User: The target is an acetyltransferase from Brachybacterium: MGRLALIGPDRVDEYRDLLQAAYAKNVELGVHFKASDASREDVLAHLRENIAYGITGLDGALISTVSLRMPWGPNPGHLGLPHIGWLATDPAHSGQGLGRELLDALVEQVLAGLLHAPAVSLGTAQDHPWLGAYYQRLGFEPVGSADLGLGHITDFYIRPIDPASYAGWRARHADLLKGLTS

The starting minibinder is: MTKKELFKKLSKELRKELEEKGIKVSENNFEGIKASMHLMFPAYQYVMGDITKEEYDKRVDEILDSL

Computed backbone of the complex, before any changes:
């Protein structure tokens, strides 16, 4: 039913509408995320340069979406891992655990099952009142912060996927992580 | 050869492998473009020193065989 699917350019208008609806509250909080202001052209470029996934409702409409920004791409996540961005759930379906369902499916089917990734990262605004706690409940661990010139301090989080390969990754990339502010 | 140059070289080789399997990597084939992006991940890991050449070769073969 709510199967994990790739989001193609043929759904750009629906995808943009969902992003705008999901991120509207952040604008009211004074937290500016790129997704809230993305033009149609911005979303099309995003779909060409990144990998966007979603789950759909019974009528086939997108109800929760997430993007992976790969480390070699034009907008990498700074940690050299696959990086989550533009996580969005239709507000009409909020409070039903869809964000968790989507992220768990992404980790199981793509990051682990296809890519054998050691972990996945994300960043969020340090001053956001609840996103950090939300991601920690979803299995992400804080790993430090940096000022990326975005008008806020970015808190970085990592969700481990394969414990052995993640331990190796952390050992090889310890200097990168030490470069973050705790 | 820089890490950036090595990654570009490997990426080109992997796209060619996809095309030899009949999977076109072009603007008109969104699924092929995404398959290419997934296949590039072990190349990136190898370039960054996170996996060995042997592991890279093995993972590439496994992904290509799954397509």
């Amino acid at each position: 039913m709510g199967r994990l699917a790739l989001i193609g350019p043929d759904r750009v208008d629906e995808y943009r509408d969902l992003l705008q609806a999901a991120y509207a509250k952040n604008v009211e909080l004074g937290v500016h995320f790129k997704a809230s202001d993305a033009s149609r052209e911005d979303v099309l470029a995003h779909l060409r340069e990144n990998i966007a996934y979603g789950i759909t409702g019974l009528d086939g409409a997108l109800i929760s979406t997430v993007s992976l920004r790969m480390p070699w791409g034009p907008n990498p996540g700074h940690l050299g891992l696959p990086h989550i961005g533009w996580l969005a759930t239709d507000p009409a379906h909020s409070g039903q655990g869809l964000g968790r369902e989507l992220l768990d499916a992404l980790v199981e089917q793509v990051l682990a099952g296809l890519l054998h990734a050691p972990a996945v990262s994300l960043g969020t605004a340090q001053d956001h009142p609840w996103l950090g706690a939300y991601y920690q409940r979803l299995g992400f661990e804080p790993v430090g912060s940096a000022d990326l010139g975005l008008g806020h301090i970015t808190d970085f989080y990592i969700r481990p996927i394969d414990p052995a390969s993640y331990a190796g990754w952390r050992a090889r990339h310890a200097d990168l992580l030490k470069g973050l502010t705790s | 050869m820089t890490k950036k140059e090595l990654f570009k070289k490997l990426s080109k080789e992997l796209r060619k492998e996809l095309e030899e399997k009949g999977i076109k990597v072009s603007e008109n084939n969104f699924e092929g473009i995404k398959a290419s992006m997934h296949l590039m991940f072990p190349a990136y890991q190898y370039v960054m020193g996170d996996i060995t050449k042997e592991e890279y070769d093995k993972r590439v073969d496994e992904i290509l065989d799954s397509l």

Where do they meet?

Model: Mostly along the binder's second helix. Binder F30 lies against target L6, I7 and G8, M37 against I51, and H38 against L114. Binder F41 sits in a hydrophobic patch around target M70, P82 and L115, while binder F7, M40 and Y44 gather around target W72. In the following loop, binder D50 forms a salt bridge with target R172.

All structures and outcomes here come from prediction, not from experiment.

User: What does G49→Q do in the binder?

Model: G49 is a loop residue that only grazes target R172. The substitution is predicted to be neutral, so the starting sequence remains the working design. Glutamine also just brushes R172, and new contacts between the binder's third helix and target L114 and H116 bring no net gain.

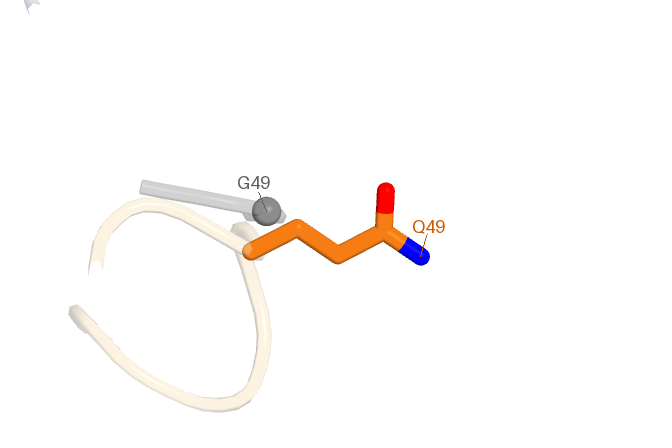
G49→Q in close-up, with the old side chain gray and the new one orange; target residues, blue in these views, are too distant to appear. Dashes in these pictures mark polar contacts in a single prediction; the description keeps to bonds found in a majority of the models.

User: How about M37→Y, Q45→S and D50→W together?

Model: M37 touches target I51, Q45 skims H116 and P118, and D50 holds R172 and H173. This variant comes out far behind in the prediction. Y37 reaches target L6 and hydrogen-bonds to the L47 backbone, S45 bonds to the L115 backbone, and W50 moves to the patch around P82. Losing the salt bridge may contribute, as may binder H38 leaving target L114, but the substitutions cannot be judged separately.

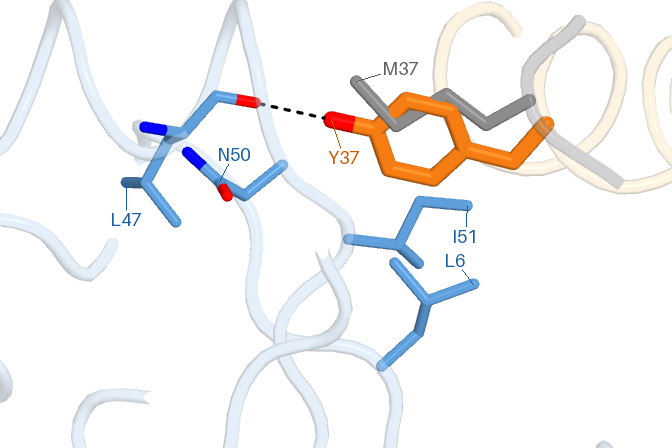
M37→Y near target L6, L47, N50 and I51, with the old binder laid onto the new pose.

User: And F41→L alone?

Model: F41 contacts target M70, W72, P82, L115, A117 and P118. The modelled interaction gets much weaker. Leucine keeps W72, P82 and L115 and adds P71, but no longer reaches M70, A117 or P118. Hydrophobicity alone seems insufficient: the patch probably needs the breadth of the ring.

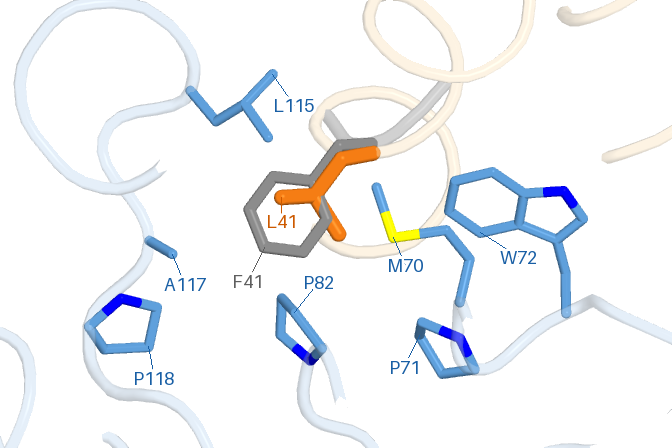
F41→L among target M70, W72, P82, L115, A117 and P118.

User: What about L14→V?

Model: L14, in the first helix, has no lasting contact with the target. The substitution is predicted to be beneficial, and this becomes the working design. Valine makes no contact either, but binder K34 gains a hydrogen bond to the target R48 backbone, M37 meets target N50, and R59 meets target H116. The smaller side chain may let the helices settle differently.

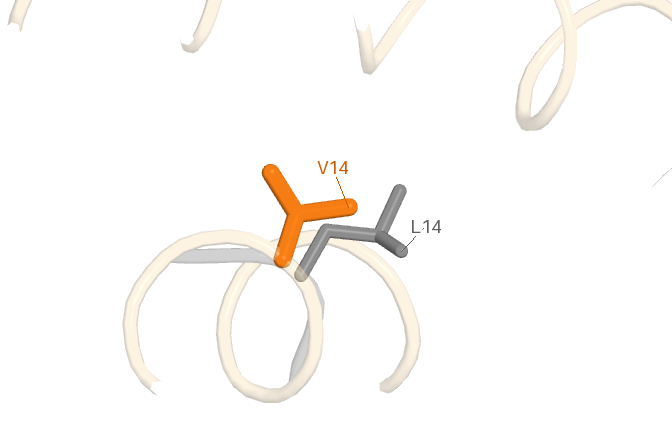
L14→V, with no target residue close enough to draw.

User: What happens with F41→E, Y44→W and E62→M?

Model: F41 fills the hydrophobic patch, Y44 rests on target P71 and W72, and E62 hydrogen-bonds to target H116. The calculation strongly disfavors this variant and cannot place it reliably, so new contacts are unknown. Burying a charge at binder position 41 is a plausible cause, though it is not tested alone.

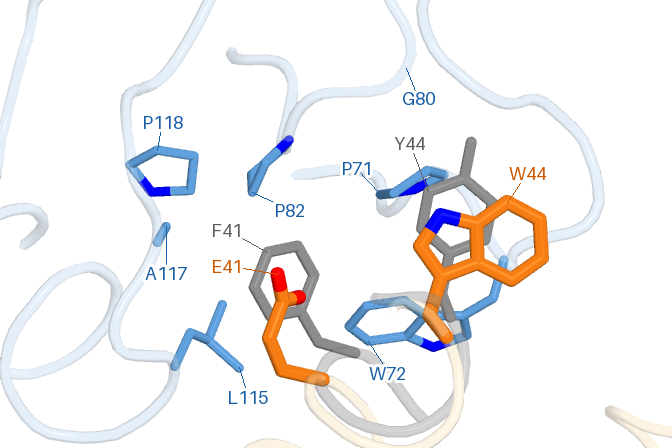
F41→E and Y44→W near target P71, W72, P82 and L115.

User: And F30→L, Y44→R and D50→E?

Model: F30 covers target I7, G8 and P9, Y44 leans on P71 and W72, and D50 pairs with R172. The combination is expected to hurt badly, and no dependable binding arrangement emerges. Removing aromatic rings from both ends of the helix may cost too much packing, but the longer acid could also matter.

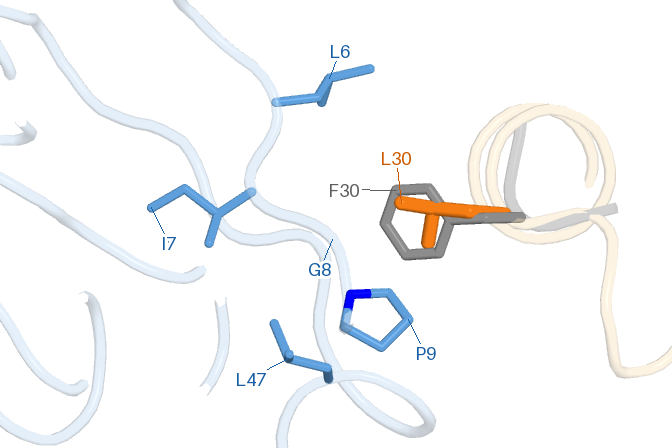
F30→L beside target L6, I7, G8, P9 and L47.

User: What of F7→E, F41→Y and Q45→L?

Model: F7 touches target W72, F41 occupies its patch, and Q45 lies at the fringe of target L115, H116 and P118. The set is predicted to be highly deleterious, with the binder's placement uncertain. Glutamate removes a nonpolar partner for W72, and tyrosine brings a hydroxyl to a greasy surface. Either could be costly.

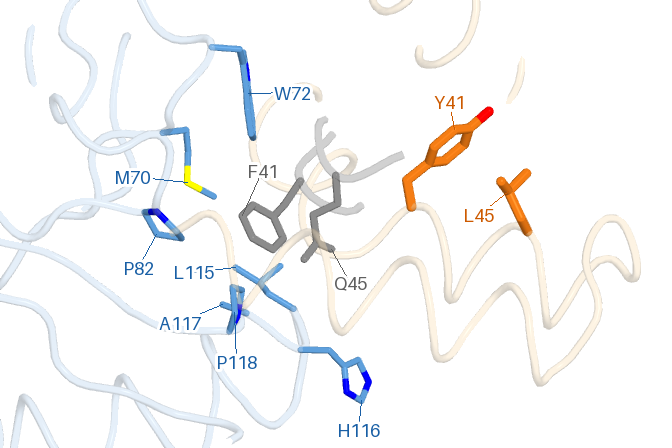
F41→Y and Q45→L near target M70, W72, P82, L115 and H116, with the variant laid onto the earlier design's pose.

User: How does M37→F fare?

Model: M37 lies against target N50 and I51. Phenylalanine comes out behind in the prediction. It keeps I51 and trades N50 for M70, while binder R59 and E62 lose their hydrogen bonds to target H116. A rigid ring may fit here less easily than flexible methionine.

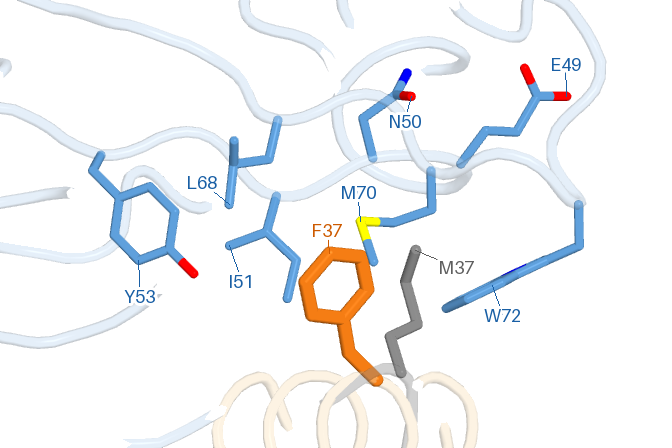
M37→F near target N50, I51, Y53, M70 and W72.

User: What about S26→D, M40→K and E62→M?

Model: S26 is a loop residue without a steady target partner, M40 touches target W72, and E62 hydrogen-bonds to H116. The modelled interaction gets stronger, and all three substitutions join V14 in the working design.

D26 stays clear of the target, K40 still lies against W72, and M62 packs against H116. Binder M37 gains target W72, F41 swaps W72 for P71, and D50 picks up H173. Lysine's hydrocarbon stem can cover a ring much as methionine does, but no single substitution can be credited.

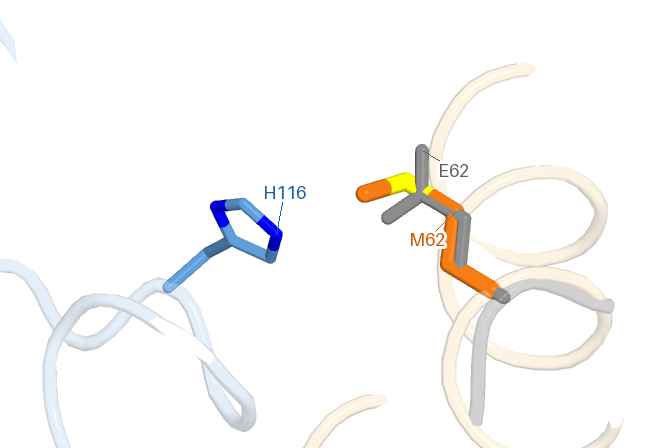
E62→M beside target H116.

User: And S11→A?

Model: S11, in the first helix, makes no persistent target contact. The substitution is disfavored by the calculation. Alanine makes none either, yet binder M37, D50 and M62 lose target N50, H173 and H116, respectively. The effect appears indirect, and the contacts do not reveal its cause.

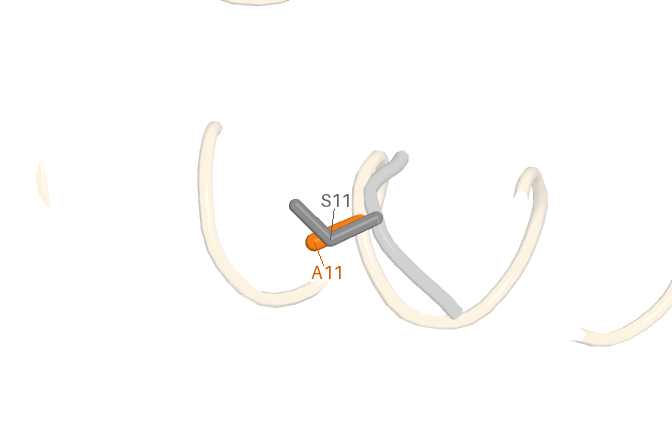
S11→A, with no target residue near enough to show.

User: What does R59→Y do?

Model: R59, in the third helix, lies against target H116 and hydrogen-bonds to its backbone. Tyrosine is expected to hurt. It retains the packing but loses the bond, and gains elsewhere, including one from the binder G49 backbone to target R172, do not compensate. Arginine's long reach and hydrogen-bond donors probably suit this spot.

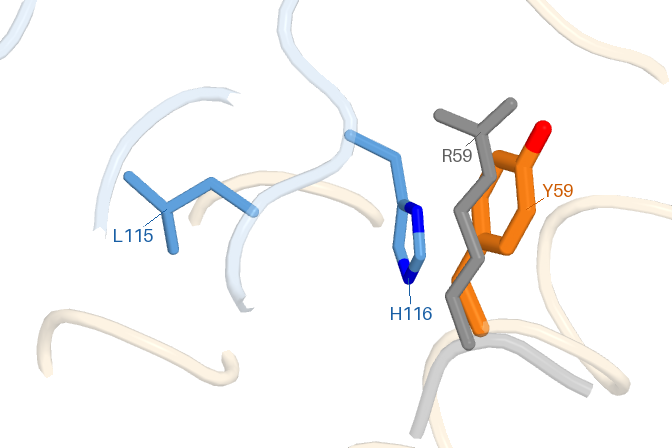
R59→Y near target L115 and H116.

User: How about N28→D, M48→E and M62→E?

Model: Of these, only M62 has a steady target partner, H116. The variant is predicted to be deleterious. E62 hydrogen-bonds to H116, while D28 and E48 make no lasting contact. Binder M37 loses target W72, H38 loses I51, and F41 shifts from P71 to W72. The restored hydrogen bond apparently does not offset the altered packing or added negative charge.

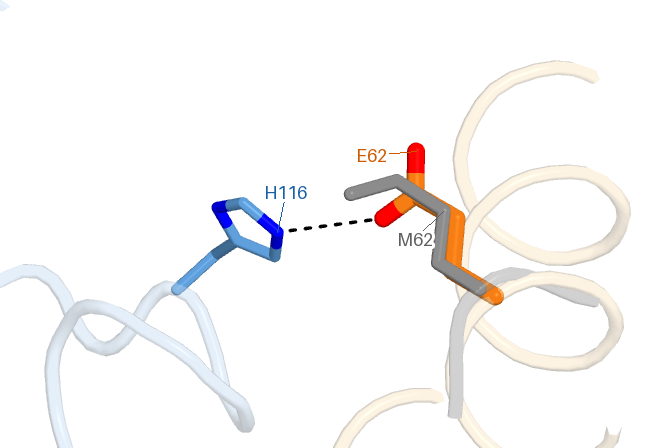
M62→E beside target H116.

User: And N28→D and M62→E with D57→E?

Model: N28 and D57 have no regular target contacts, and M62 rests on H116. Here the modelled interaction gets much weaker. E62 hardly reaches H116, D28 and E57 stay off the target, binder D50 loses target H173, and F41 again trades P71 for W72. These modest shifts do not explain so large a drop.

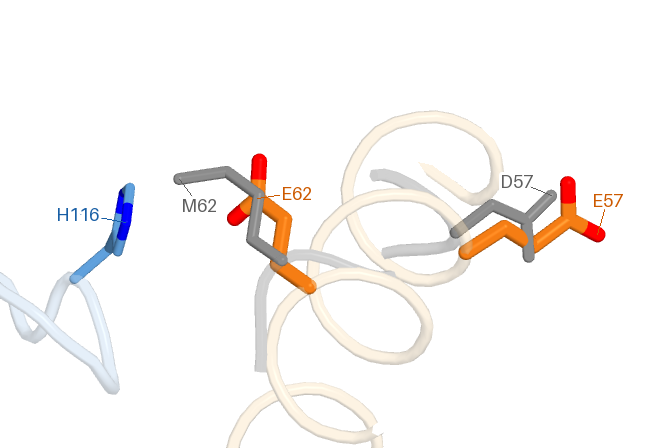
M62→E and D57→E, with target H116 drawn.

User: What if S11→A accompanies D57→E and M62→E?

Model: Again, only M62 starts with a target contact, to H116. This combination comes out behind in the prediction. None of the new side chains holds the target, and binder K34 loses hydrogen bonds to the target L47 and R48 backbone, though binder E27 gains P9 and R48. S11→A is already disfavored alone, so the blame cannot be pinned on position 62.

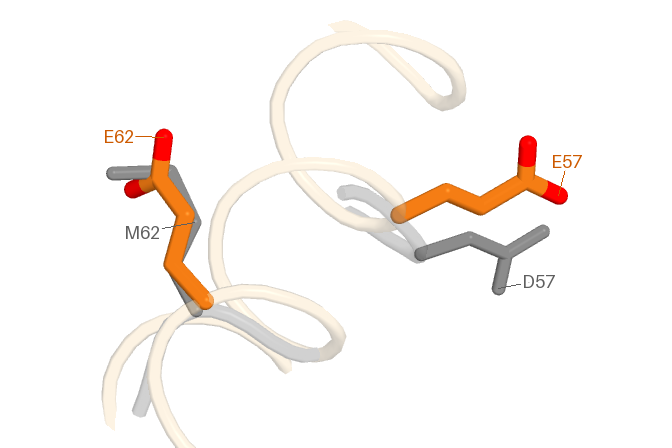
M62→E and D57→E, with the old binder laid onto the new pose and no target residue close enough to draw.

User: What about M37→L?

Model: M37 now spans target N50, I51 and W72. The calculation disfavors leucine. It keeps I51 and W72 and exchanges N50 for M70 and L115, while the binder shifts and its F30 leaves target I7 and P9. As with phenylalanine, a side chain bulkier near the backbone may fit less well than unbranched methionine.

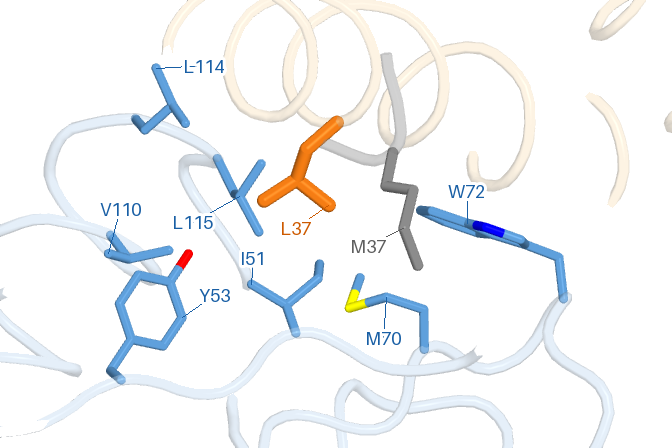
M37→L among target I51, Y53, M70, W72, L114 and L115.

User: And M37→L with H38→L and Y44→F?

Model: M37 has those same partners. H38 touches target I51, Y53, L114 and L115 and hydrogen-bonds to Y53, while Y44 covers P71 and W72. The variant is expected to hurt. L37 contacts N50, I51 and P74, L38 keeps only I51 and L115, and F44 only W72. The salt bridge from binder D50 to target R172 also disappears. Thinner packing and lost polar contacts may both matter, though M37→L alone is already unfavorable.

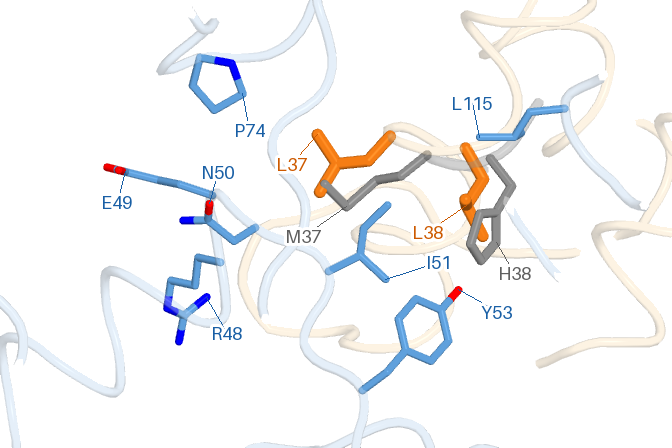
M37→L and H38→L near target N50, I51, Y53, P74 and L115.

User: How do E17→R, H38→M and K40→Y fare?

Model: E17 has no stable target contact, H38 sits among target I51, Y53, L114 and L115, and K40 lies against W72. The result is predicted to be neutral, so the working design stays. R17 makes no contact, Y40 keeps W72, and M38 gives up Y53 but adds V110. Nonpolar packing may make up for the lost hydrogen bond.

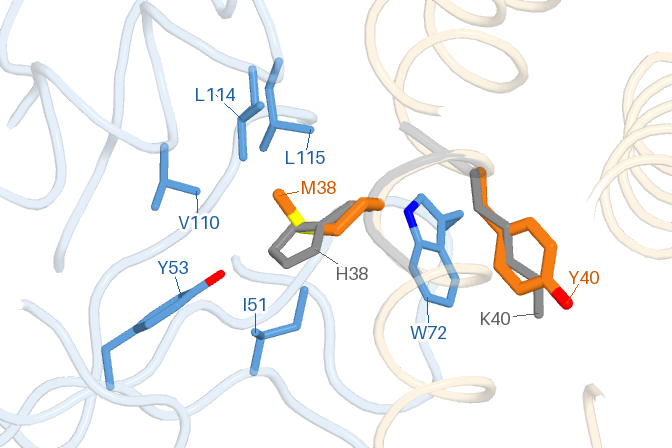
H38→M and K40→Y near target I51, Y53, W72, V110, L114 and L115.

User: Which design is best overall?

Model: The one carrying L14→V, S26→D, M40→K and E62→M, which comes out ahead of the start and has a confidently predicted interface: MTKKELFKKLSKEVRKELEEKGIKVDENNFEGIKASMHLKFPAYQYVMGDITKEEYDKRVDMILDSL

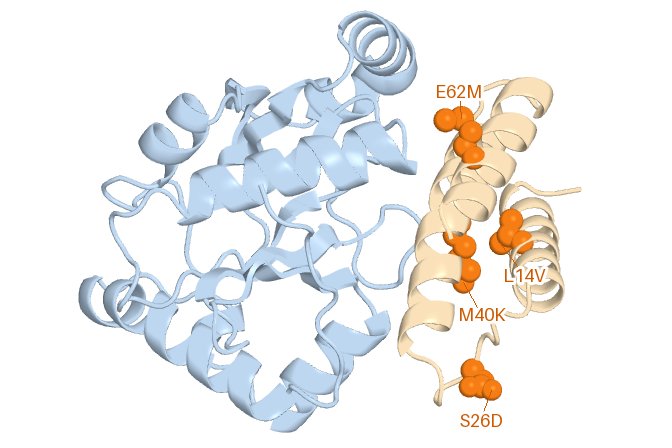
The final complex, with the target pale blue, the binder pale orange and the side chains that differ from the start as orange spheres.

User: So what does this target want from a binder?

Model: The predictions favor a helix with phenylalanine at binder position 41, filling the patch around target M70, P82, L115 and A117, and flexible methionine at 37, against target N50, I51 and W72. Arginine at binder 59 is preferred to tyrosine beside target H116, and valine to leucine at 14, away from the interface.

Binder F7, F30, Y44 and D50 change only in combinations, so the case for keeping these aromatic rings and the salt bridge to target R172 is less direct. The same caution applies to methionine over glutamate at binder 62. Binder K34 also hydrogen-bonds to the target backbone around R48, but is never varied. There seems to be more freedom at binder 38 (histidine or methionine), 40 (methionine, lysine or tyrosine against target W72) and 49 (glycine or glutamine).

The predictions argue against shrinking binder F41 or, more tentatively, making it polar. They also disfavor rings or leucine at 37, and alanine at 11, even though that position has no steady contact with the target.